Client: The target is a type II toxin-antitoxin system RelE/ParE family toxin: MMKVSADKRIEQFLGKLPKEDKARVNRTVQFFKDKGFLLDERYLKKLTKSIWELRPGRVRLLFGVVNDEAVVVNGFIKKTQKTPKKEIDLALNRIKKYL

The starting antibody Fv, numbered sequentially along each chain, is: VH: EVQLLESGPELVRLGASVKVSCKASGYTITDHYMYWVKQSHGKSLEWIGYIYPGTGDISYNQKFKGKATLTVDKSSSTAFMHLNSLTSEDSAVYYCARNGEFNWAEYSMEYWGQGTSVTVSS VL: DIVMTQAAPSVPVTPGESVSISCRSSKSLKNAAGQNYLYWFLQRPGQSPQLLIYRASDRYSGVPDRFSGSGSGTAFTLRISKVEAEDVGVYYCMQALQTPYTFGGGTKLDVK

Backbone model:
Amino acid sequence: MMKVSADKRIEQFLGKLPKEDKARVNRTVQFFKDKGFLLDERYLKKLTKSIWELRPGRVRLLFGVVNDEAVVVNGFIKKTQKTPKKEIDLALNRIKKYL
Amino acid sequence: EVQLLESGPELVRLGASVKVSCKASGYTITDHYMYWVKQSHGKSLEWIGYIYPGTGDISYNQKFKGKATLTVDKSSSTAFMHLNSLTSEDSAVYYCARNGEFNWAEYSMEYWGQGTSVTVSS
Amino acid sequence: DIVMTQAAPSVPVTPGESVSISCRSSKSLKNAAGQNYLYWFLQRPGQSPQLLIYRASDRYSGVPDRFSGSGSGTAFTLRISKVEAEDVGVYYCMQALQTPYTFGGGTKLDVK
Repeated sequence: MMKVSADKRIEQFLGKLPKEDKARVNRTVQFFKDKGFLLDERYLKKLTKSIWELRPGRVRLLFGVVNDEAVVVNGFIKKTQKTPKKEIDLALNRIKKYL
Repeated sequence: EVQLLESGPELVRLGASVKVSCKASGYTITDHYMYWVKQSHGKSLEWIGYIYPGTGDISYNQKFKGKATLTVDKSSSTAFMHLNSLTSEDSAVYYCARNGEFNWAEYSMEYWGQGTSVTVSS
Repeated sequence: DIVMTQAAPSVPVTPGESVSISCRSSKSLKNAAGQNYLYWFLQRPGQSPQLLIYRASDRYSGVPDRFSGSGSGTAFTLRISKVEAEDVGVYYCMQALQTPYTFGGGTKLDVK
């Protein structure tokens, strides 16, 4: 079972989500806790050597793994098929706090 | 506005049972963990356990296993705690408390009921 | 079970002064990522507890910035700068690293 936690800096983003998006986020995080990295590519994608993406509907959550804990460090609403470099760079910068 | 409204004070006899209710409003009860906490007079707080109404997941502090039973009625948005075989040590104020919307991201008992006083008399 | 200890059962304070309340745990409250699962609550007279600080140092929404949390591992401090008369009550620390979640014995802030 995968452990998941969040960086403080994504709390405002999560709190502002519409209720349907919040429910989908919670369901997808639960799937990831249960399946870990065996989770279907519809829900989980590797973006770089150290940054992964959970894909609950239109919401994207970027995380890095620290001592077998997935730390979610960035979140945004999908606007394009490809994850913007700026969001990946922000996640990379934020994950440094935990390394 | 999130509110947790607990049932009123209870005066009960030794050996009897009591059921404390916690009516939730302002959110969807199945989306959050509900925690229960005991506060004996002049003493600290003790965590009793939680129920996650969305899945029925329940966990108890071992100290309260067999003493407390947690349930939820989703249709009335009400959580319940049942205490059996009451002794004087069960006299306390009992709180329900809701965790955040994202138990993996917001780890807080940020909303508390007003407390239910249970007094066990001989 | 993780034992939480607040050594001072009460602290007297004069309005406008600063005060620190200590909390210790019987084991480290860090998760695998180094985050501290230590929480602070205030219970004012006749009221339910209210959340002040989560994860050792983060203020809950609406909590005045005169409240701050610090510490790591097994030792934590709640600091209240420029104490106000309404800050009277009992302050509890709690760990949420592992079940059962456990509380300190509380520290009463006696505002004169």

Consultant: Every structure and change in binding here is predicted rather than measured.

Client: The first step is HC D31N, in heavy-chain CDR-H1, where the aspartate only grazes target N26. Is the predicted effect on affinity positive, negative, or null?

Consultant: Null. The asparagine hydrogen-bonds to target R27, but a neutral amide seems to serve no better than the acid. The starting design remains the incumbent, our best so far.

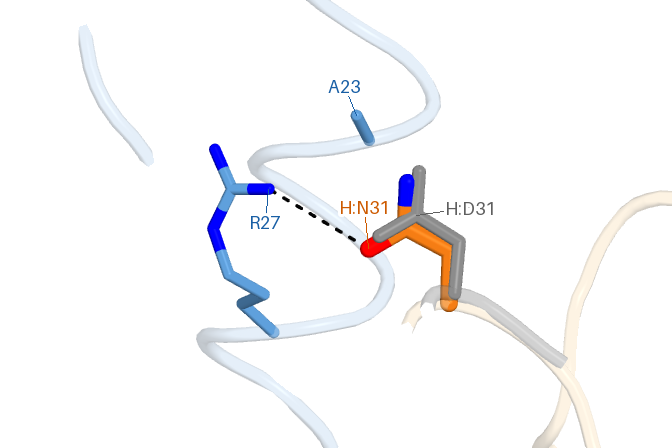
HC D31N near target A23 and R27, with the old side chain gray, the new one orange and target residues blue. Only one of the repeated predictions is pictured each time, with dashes for its possible hydrogen bonds; some don't hold up in repeat predictions, and the text doesn't count them.

Client: In CDR-H3, HC W104 lies against target V4, A6, L14, V25, V29, L61 and V72 and hydrogen-bonds to N26. Weaker or stronger in the model: the binder with HC W104L?

Consultant: Neither, so tryptophan stays. Leucine gives up target V25, L61 and the hydrogen bond but keeps the other contacts, while HC D31 reaches target A23 and HC T55 reaches target F31. This hydrophobic patch apparently does not require an aromatic ring.

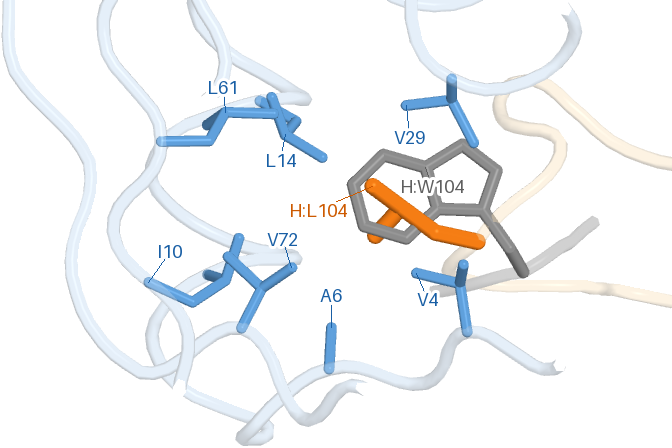
HC W104L with target V4, A6, L14, V29 and V72.

Client: HC F102 rests on target L14, K22 and V25, and LC N31, in light-chain CDR-L1, hydrogen-bonds to target E69. Is HC F102I + LC N31R expected to keep, gain or lose binding?

Consultant: Likely to keep it, so the incumbent stands. Arginine makes a salt bridge with target E69, but isoleucine misses target V25, and HC E101 loses its salt bridge to target K22. Gains and losses may cancel.

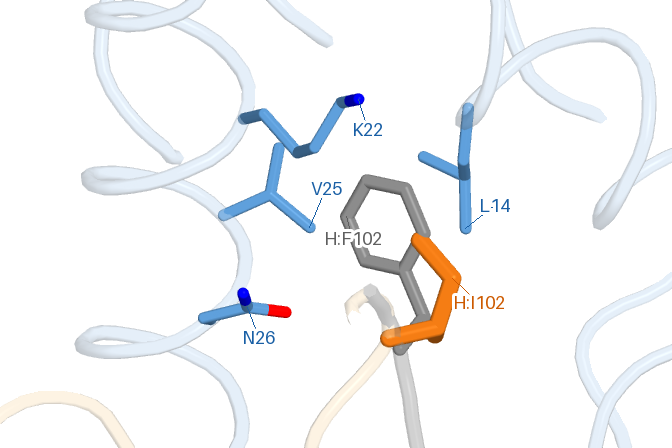
HC F102I with target L14, K22 and V25.

Client: At those same positions, how does HC F102M + LC N31I look for binding?

Consultant: Poor; predicted binding deteriorates. Methionine covers target L14 and K22, as isoleucine did, while LC I31 only brushes target S5 and E69. Losing a polar partner for that glutamate is a plausible cause, though the two replacements are not separated.

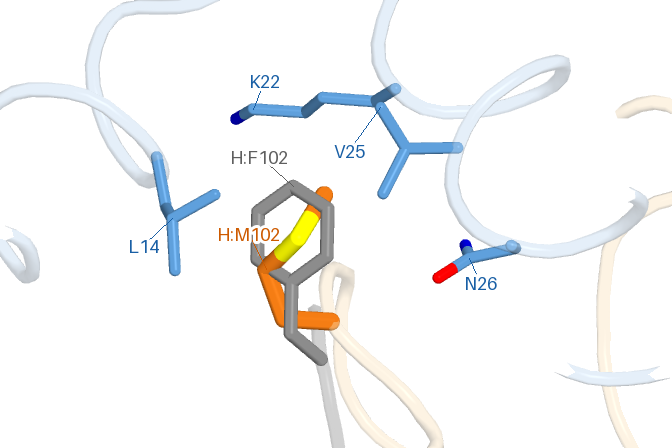
HC F102M with target L14, K22 and V25.

Client: LC A32 touches target E69, and LC A33 touches target Y98. What is the computed effect of LC A32Y + A33L?

Consultant: Negative. The tyrosine sits against target V66 instead, the leucine meets target V71 and Y98, and HC W104 loses target L61. Two bulkier neighbors may alter how the binder seats.

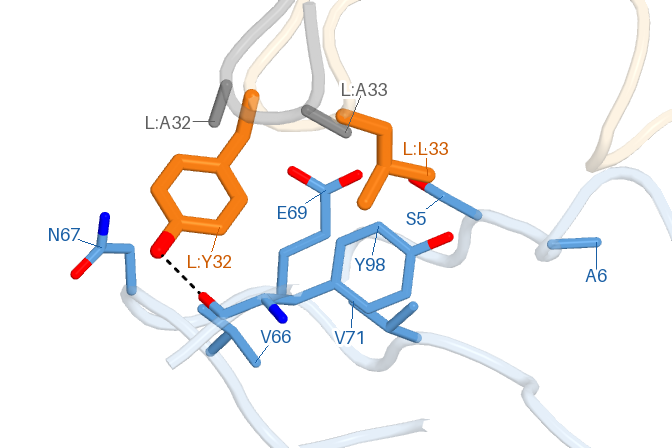
LC A32Y + A33L with target V66, E69, V71 and Y98.

Client: HC F102 still covers target L14, K22 and V25, and LC A33 target Y98. Weaker or stronger with HC F102Q + LC A33Y?

Consultant: Neither, by prediction, and both are dropped. Glutamine retains only target L14. Tyrosine contacts target D7, V71, V73 and Y98, hydrogen-bonding to D7 and the R94 backbone. Its wider reach may offset the lost phenylalanine packing.

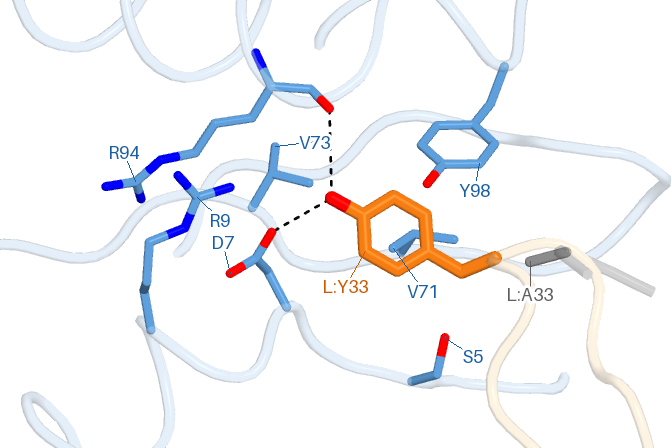
LC A33Y with target D7, V71, V73, R94 and Y98.

Client: HC W104 occupies the hydrophobic patch, while LC G34 has no lasting contact. Is HC W104I + LC G34R expected to keep, gain or lose binding?

Consultant: Likely to gain binding, and this becomes the incumbent. Isoleucine fits against target V4, A6, V29 and V72, and arginine hydrogen-bonds to the backbone of target K97, although HC F102 loses target V25. A compact hydrophobe and a long hydrogen-bond donor both suit their surroundings, so either could be responsible.

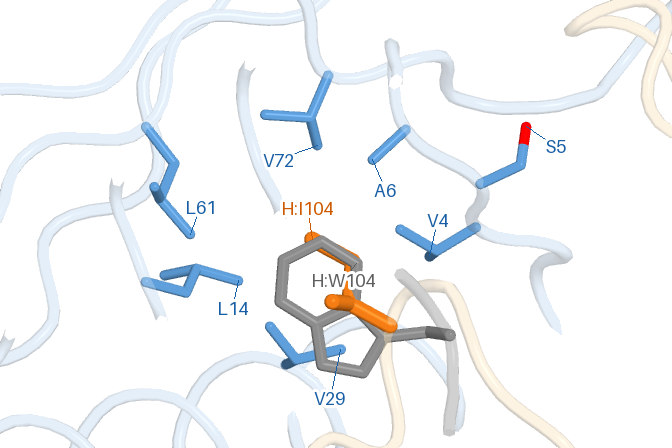
HC W104I with target V4, A6, V29 and V72.

Client: LC Y37 makes only glancing contact with target S5. How does LC Y37L look?

Consultant: Promising: modelled binding improves, and we carry it forward. Leucine has no persistent target contact, but HC I104 and A105 now lie against target S5, and HC A105 forms a backbone-to-backbone hydrogen bond with target V4. Removing the ring probably lets CDR-H3 settle against that strand, despite HC I104 losing target V72 and HC N103 its bond to target Q30.

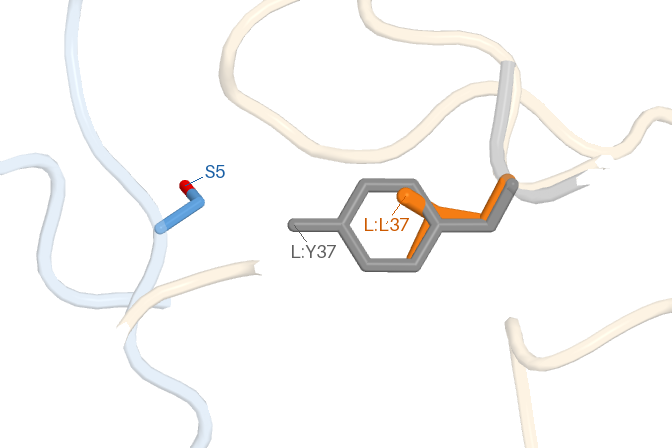
LC Y37L near target S5.

Client: HC D31 now touches target A23 and bonds through backbone to target N26; HC Y52, in CDR-H2, leans on target Q30. Is the predicted effect of HC D31F + Y52N positive, negative, or null?

Consultant: Negative. Phenylalanine contacts target A23 and R27, and asparagine hydrogen-bonds to target Q30 and D34. However, HC Y33 loses its bond to target Q30, and HC Y107 its bond to target K33. The new contacts may come at the expense of a better network.

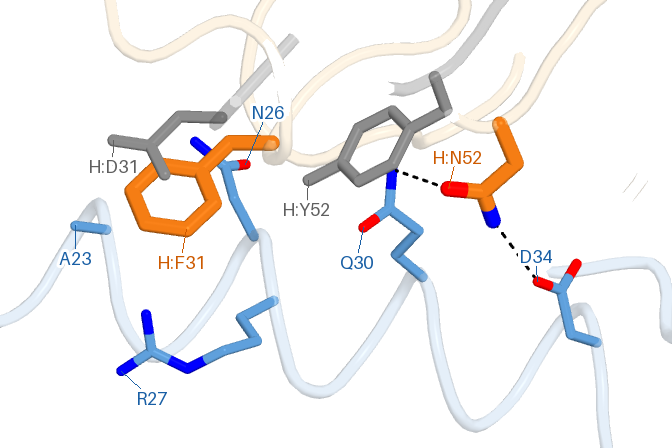
HC D31F + Y52N with target A23, R27, Q30 and D34.

Client: And with HC Y52Q alone, replacing that ring on target Q30: weaker or stronger?

Consultant: Weaker in the model. Glutamine touches and hydrogen-bonds to target Q30, yet HC Y33 again loses its bond there, and HC T55 loses its bond to target D34. This isolates the tyrosine's value, which may lie in positioning its neighbors.

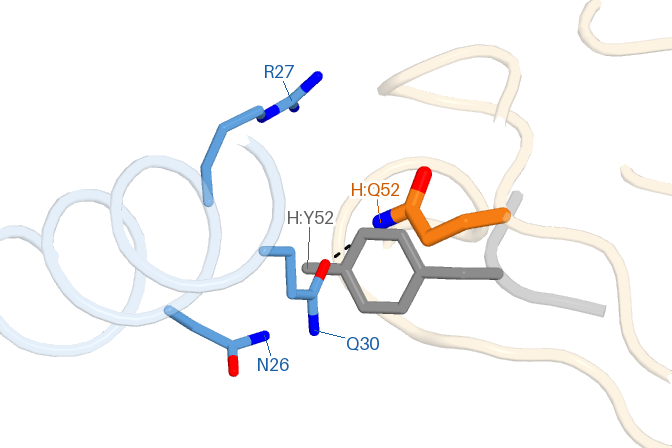
HC Y52Q with target N26, R27 and Q30.

Client: LC L97, in CDR-L3, makes a backbone hydrogen bond to target K3. Would you expect LC L97Q to keep, gain or lose binding?

Consultant: Likely to keep it, so leucine stays. The bond persists, as one might expect of a contact that does not use the binder's side chain.

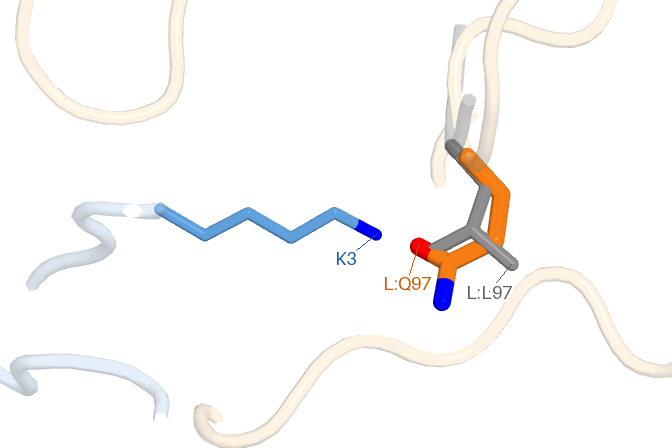
LC L97Q beside target K3.

Client: HC D31 meets target A23 and N26, and LC N31 now only skims target S5 and E69. How does HC D31V + LC N31Y look?

Consultant: Very poor; predicted binding deteriorates sharply. Valine touches target A23 and N26 without the backbone bond, and tyrosine lies on target K3. HC T55 also loses target F31 and D34. Replacing small polar residues in both chains may shift the fit, but neither can be singled out.

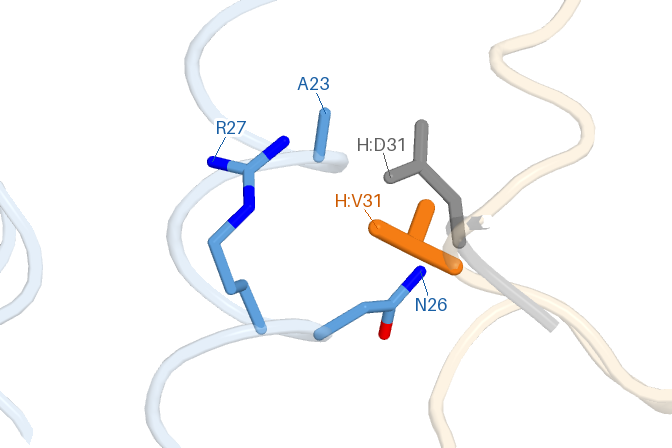
HC D31V with target A23, N26 and R27.

Client: With HC Y52 on target Q30 and LC N31 at the fringe of target S5 and E69, what is the computed effect of HC Y52S + LC N31R?

Consultant: Negative. Serine hydrogen-bonds to target Q30 and D34; arginine touches target K3, bonds to the V4 backbone and forms a salt bridge with E69. But HC A105 loses its bond to target V4, and HC Y33 its bond to target Q30. That last loss accompanies every HC Y52 replacement, making the missing ring a likely contributor.

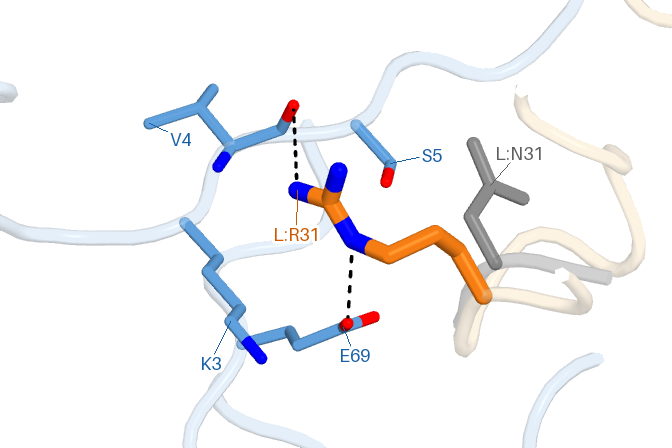
LC N31R with target K3, V4, S5 and E69.

Client: HC Y50, in CDR-H2, hardly reaches target M1. Weaker or stronger with HC Y50N?

Consultant: Neither, as modelled, and the incumbent holds. Asparagine makes no stable contact, while HC N103 regains its bond to target Q30. This tyrosine seems peripheral.

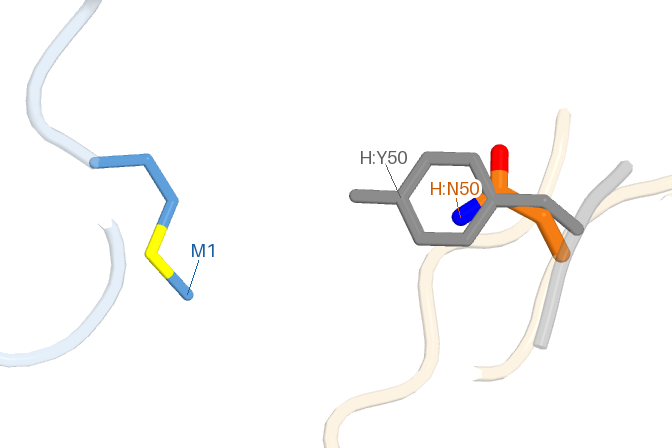
HC Y50N near target M1.

Client: HC D57 sits near the like-charged target D34. HC A105 touches target S5 and pairs with the V4 backbone. Is HC D57S + A105L expected to keep, gain or lose binding?

Consultant: Likely to gain binding, giving a new incumbent. Serine hydrogen-bonds to target Q30 and D34. Leucine trades the alanine's contacts for packing on target E11 and L14, and HC I104 recovers target V72. Relief of charge repulsion and added hydrophobic burial are both plausible, and their shares are unknown.

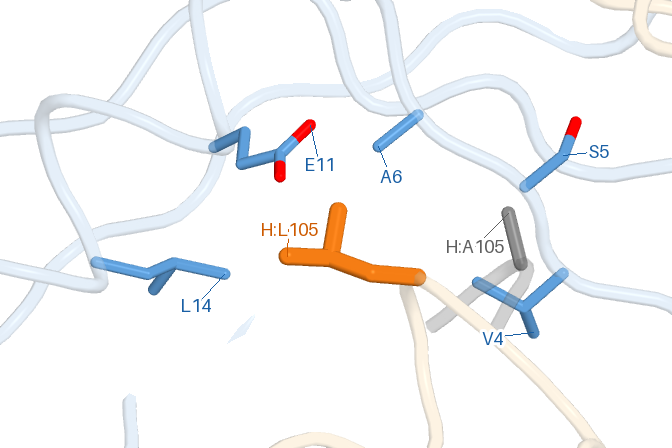
HC A105L with target V4, S5, E11 and L14.

Client: HC E106 has no regular contact, whereas HC Y107 hydrogen-bonds to the target V4 backbone and to K33, on which it also rests. How does HC E106P + Y107I look?

Consultant: Unremarkable, with predicted binding about unchanged, so neither is kept. Neither new residue holds on to the target, though HC Y52 gains packing on target N26 and HC T55 on target R27. These may compensate, or the tyrosine's bonds may be worth little.

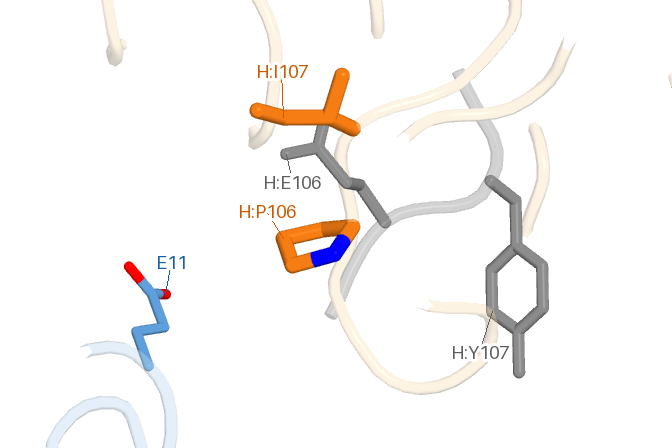
HC E106P + Y107I near target E11.

Client: LC A32 contacts target V66 and E69, with a backbone bond to the latter. Is the predicted effect of LC A32Y positive, negative, or null?

Consultant: Null, and alanine stays. Tyrosine preserves those contacts and adds packing and a hydrogen bond at target N67, to no evident benefit. Its tolerance here casts suspicion on LC A33L in the earlier pair, though the background has changed.

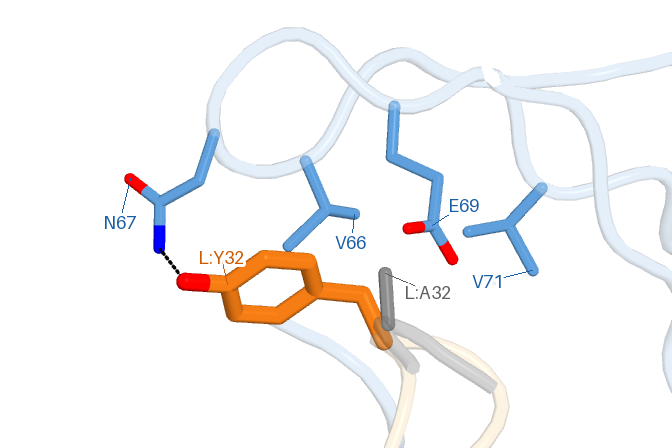
LC A32Y with target V66, N67 and E69.

Client: HC T28, in CDR-H1, stays clear of the target, and LC A33 lightly brushes target S5, A6, E69, V71 and Y98. Weaker or stronger with HC T28P + LC A33K?

Consultant: Much weaker, by prediction. Proline makes no steady contact. Lysine presses against target S5, A6, D7, V71 and Y98 and bonds to the A6 backbone, while LC Q35 loses its own bond there and LC R34 loses target Y98. Partly burying a charge could be costly, as could proline's constraint on its loop.

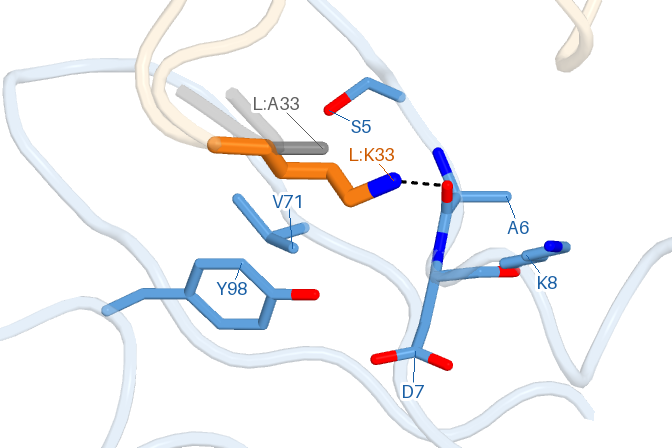
LC A33K with target S5, A6, D7, V71 and Y98.

Client: Which design is best overall?

Consultant: The incumbent, carrying HC D57S + W104I + A105L and LC G34R + Y37L. Its modelled interface is confident, and it is predicted to bind far better than the start: VH: EVQLLESGPELVRLGASVKVSCKASGYTITDHYMYWVKQSHGKSLEWIGYIYPGTGSISYNQKFKGKATLTVDKSSSTAFMHLNSLTSEDSAVYYCARNGEFNILEYSMEYWGQGTSVTVSS VL: DIVMTQAAPSVPVTPGESVSISCRSSKSLKNAARQNLLYWFLQRPGQSPQLLIYRASDRYSGVPDRFSGSGSGTAFTLRISKVEAEDVGVYYCMQALQTPYTFGGGTKLDVK

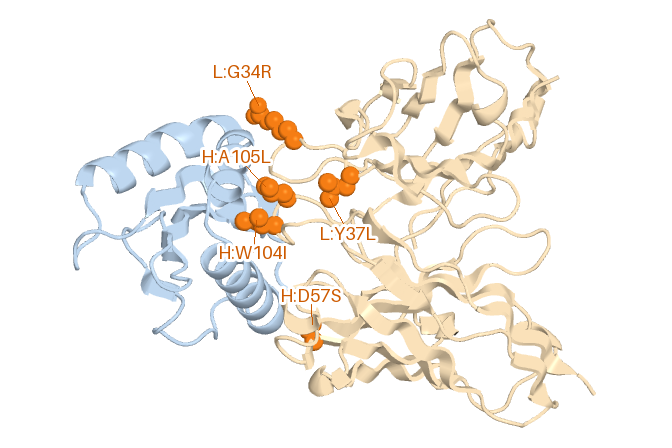
The whole final complex, with the target pale blue, the binder pale orange and side chains that differ from the start as orange spheres.

Client: What does this target want from a binder?

Consultant: The predictions favor hydrophobic CDR-H3 side chains: HC I104 on target V4, A6, V29 and V72, HC L105 on target E11 and L14, and HC F102 on target L14 and K22, beside the salt bridge from HC E101 to K22. Along the target helix from N26 to D34, they favor a polar network of HC D31, Y33, T55, S57 and N103, with the HC Y52 ring retained. On the light chain, they favor leucine over tyrosine at LC 37, and the best design has LC R34 reaching target K97 and Y98 and LC Q35 bonding to the target A6 backbone.

Avoid small polar replacements for HC Y52. On evidence from paired replacements only, be wary of an acid facing target D34, hydrophobic residues at HC 31 or LC 31, and leucine or lysine at LC 33. New contacts that displace existing ones often bring no predicted gain.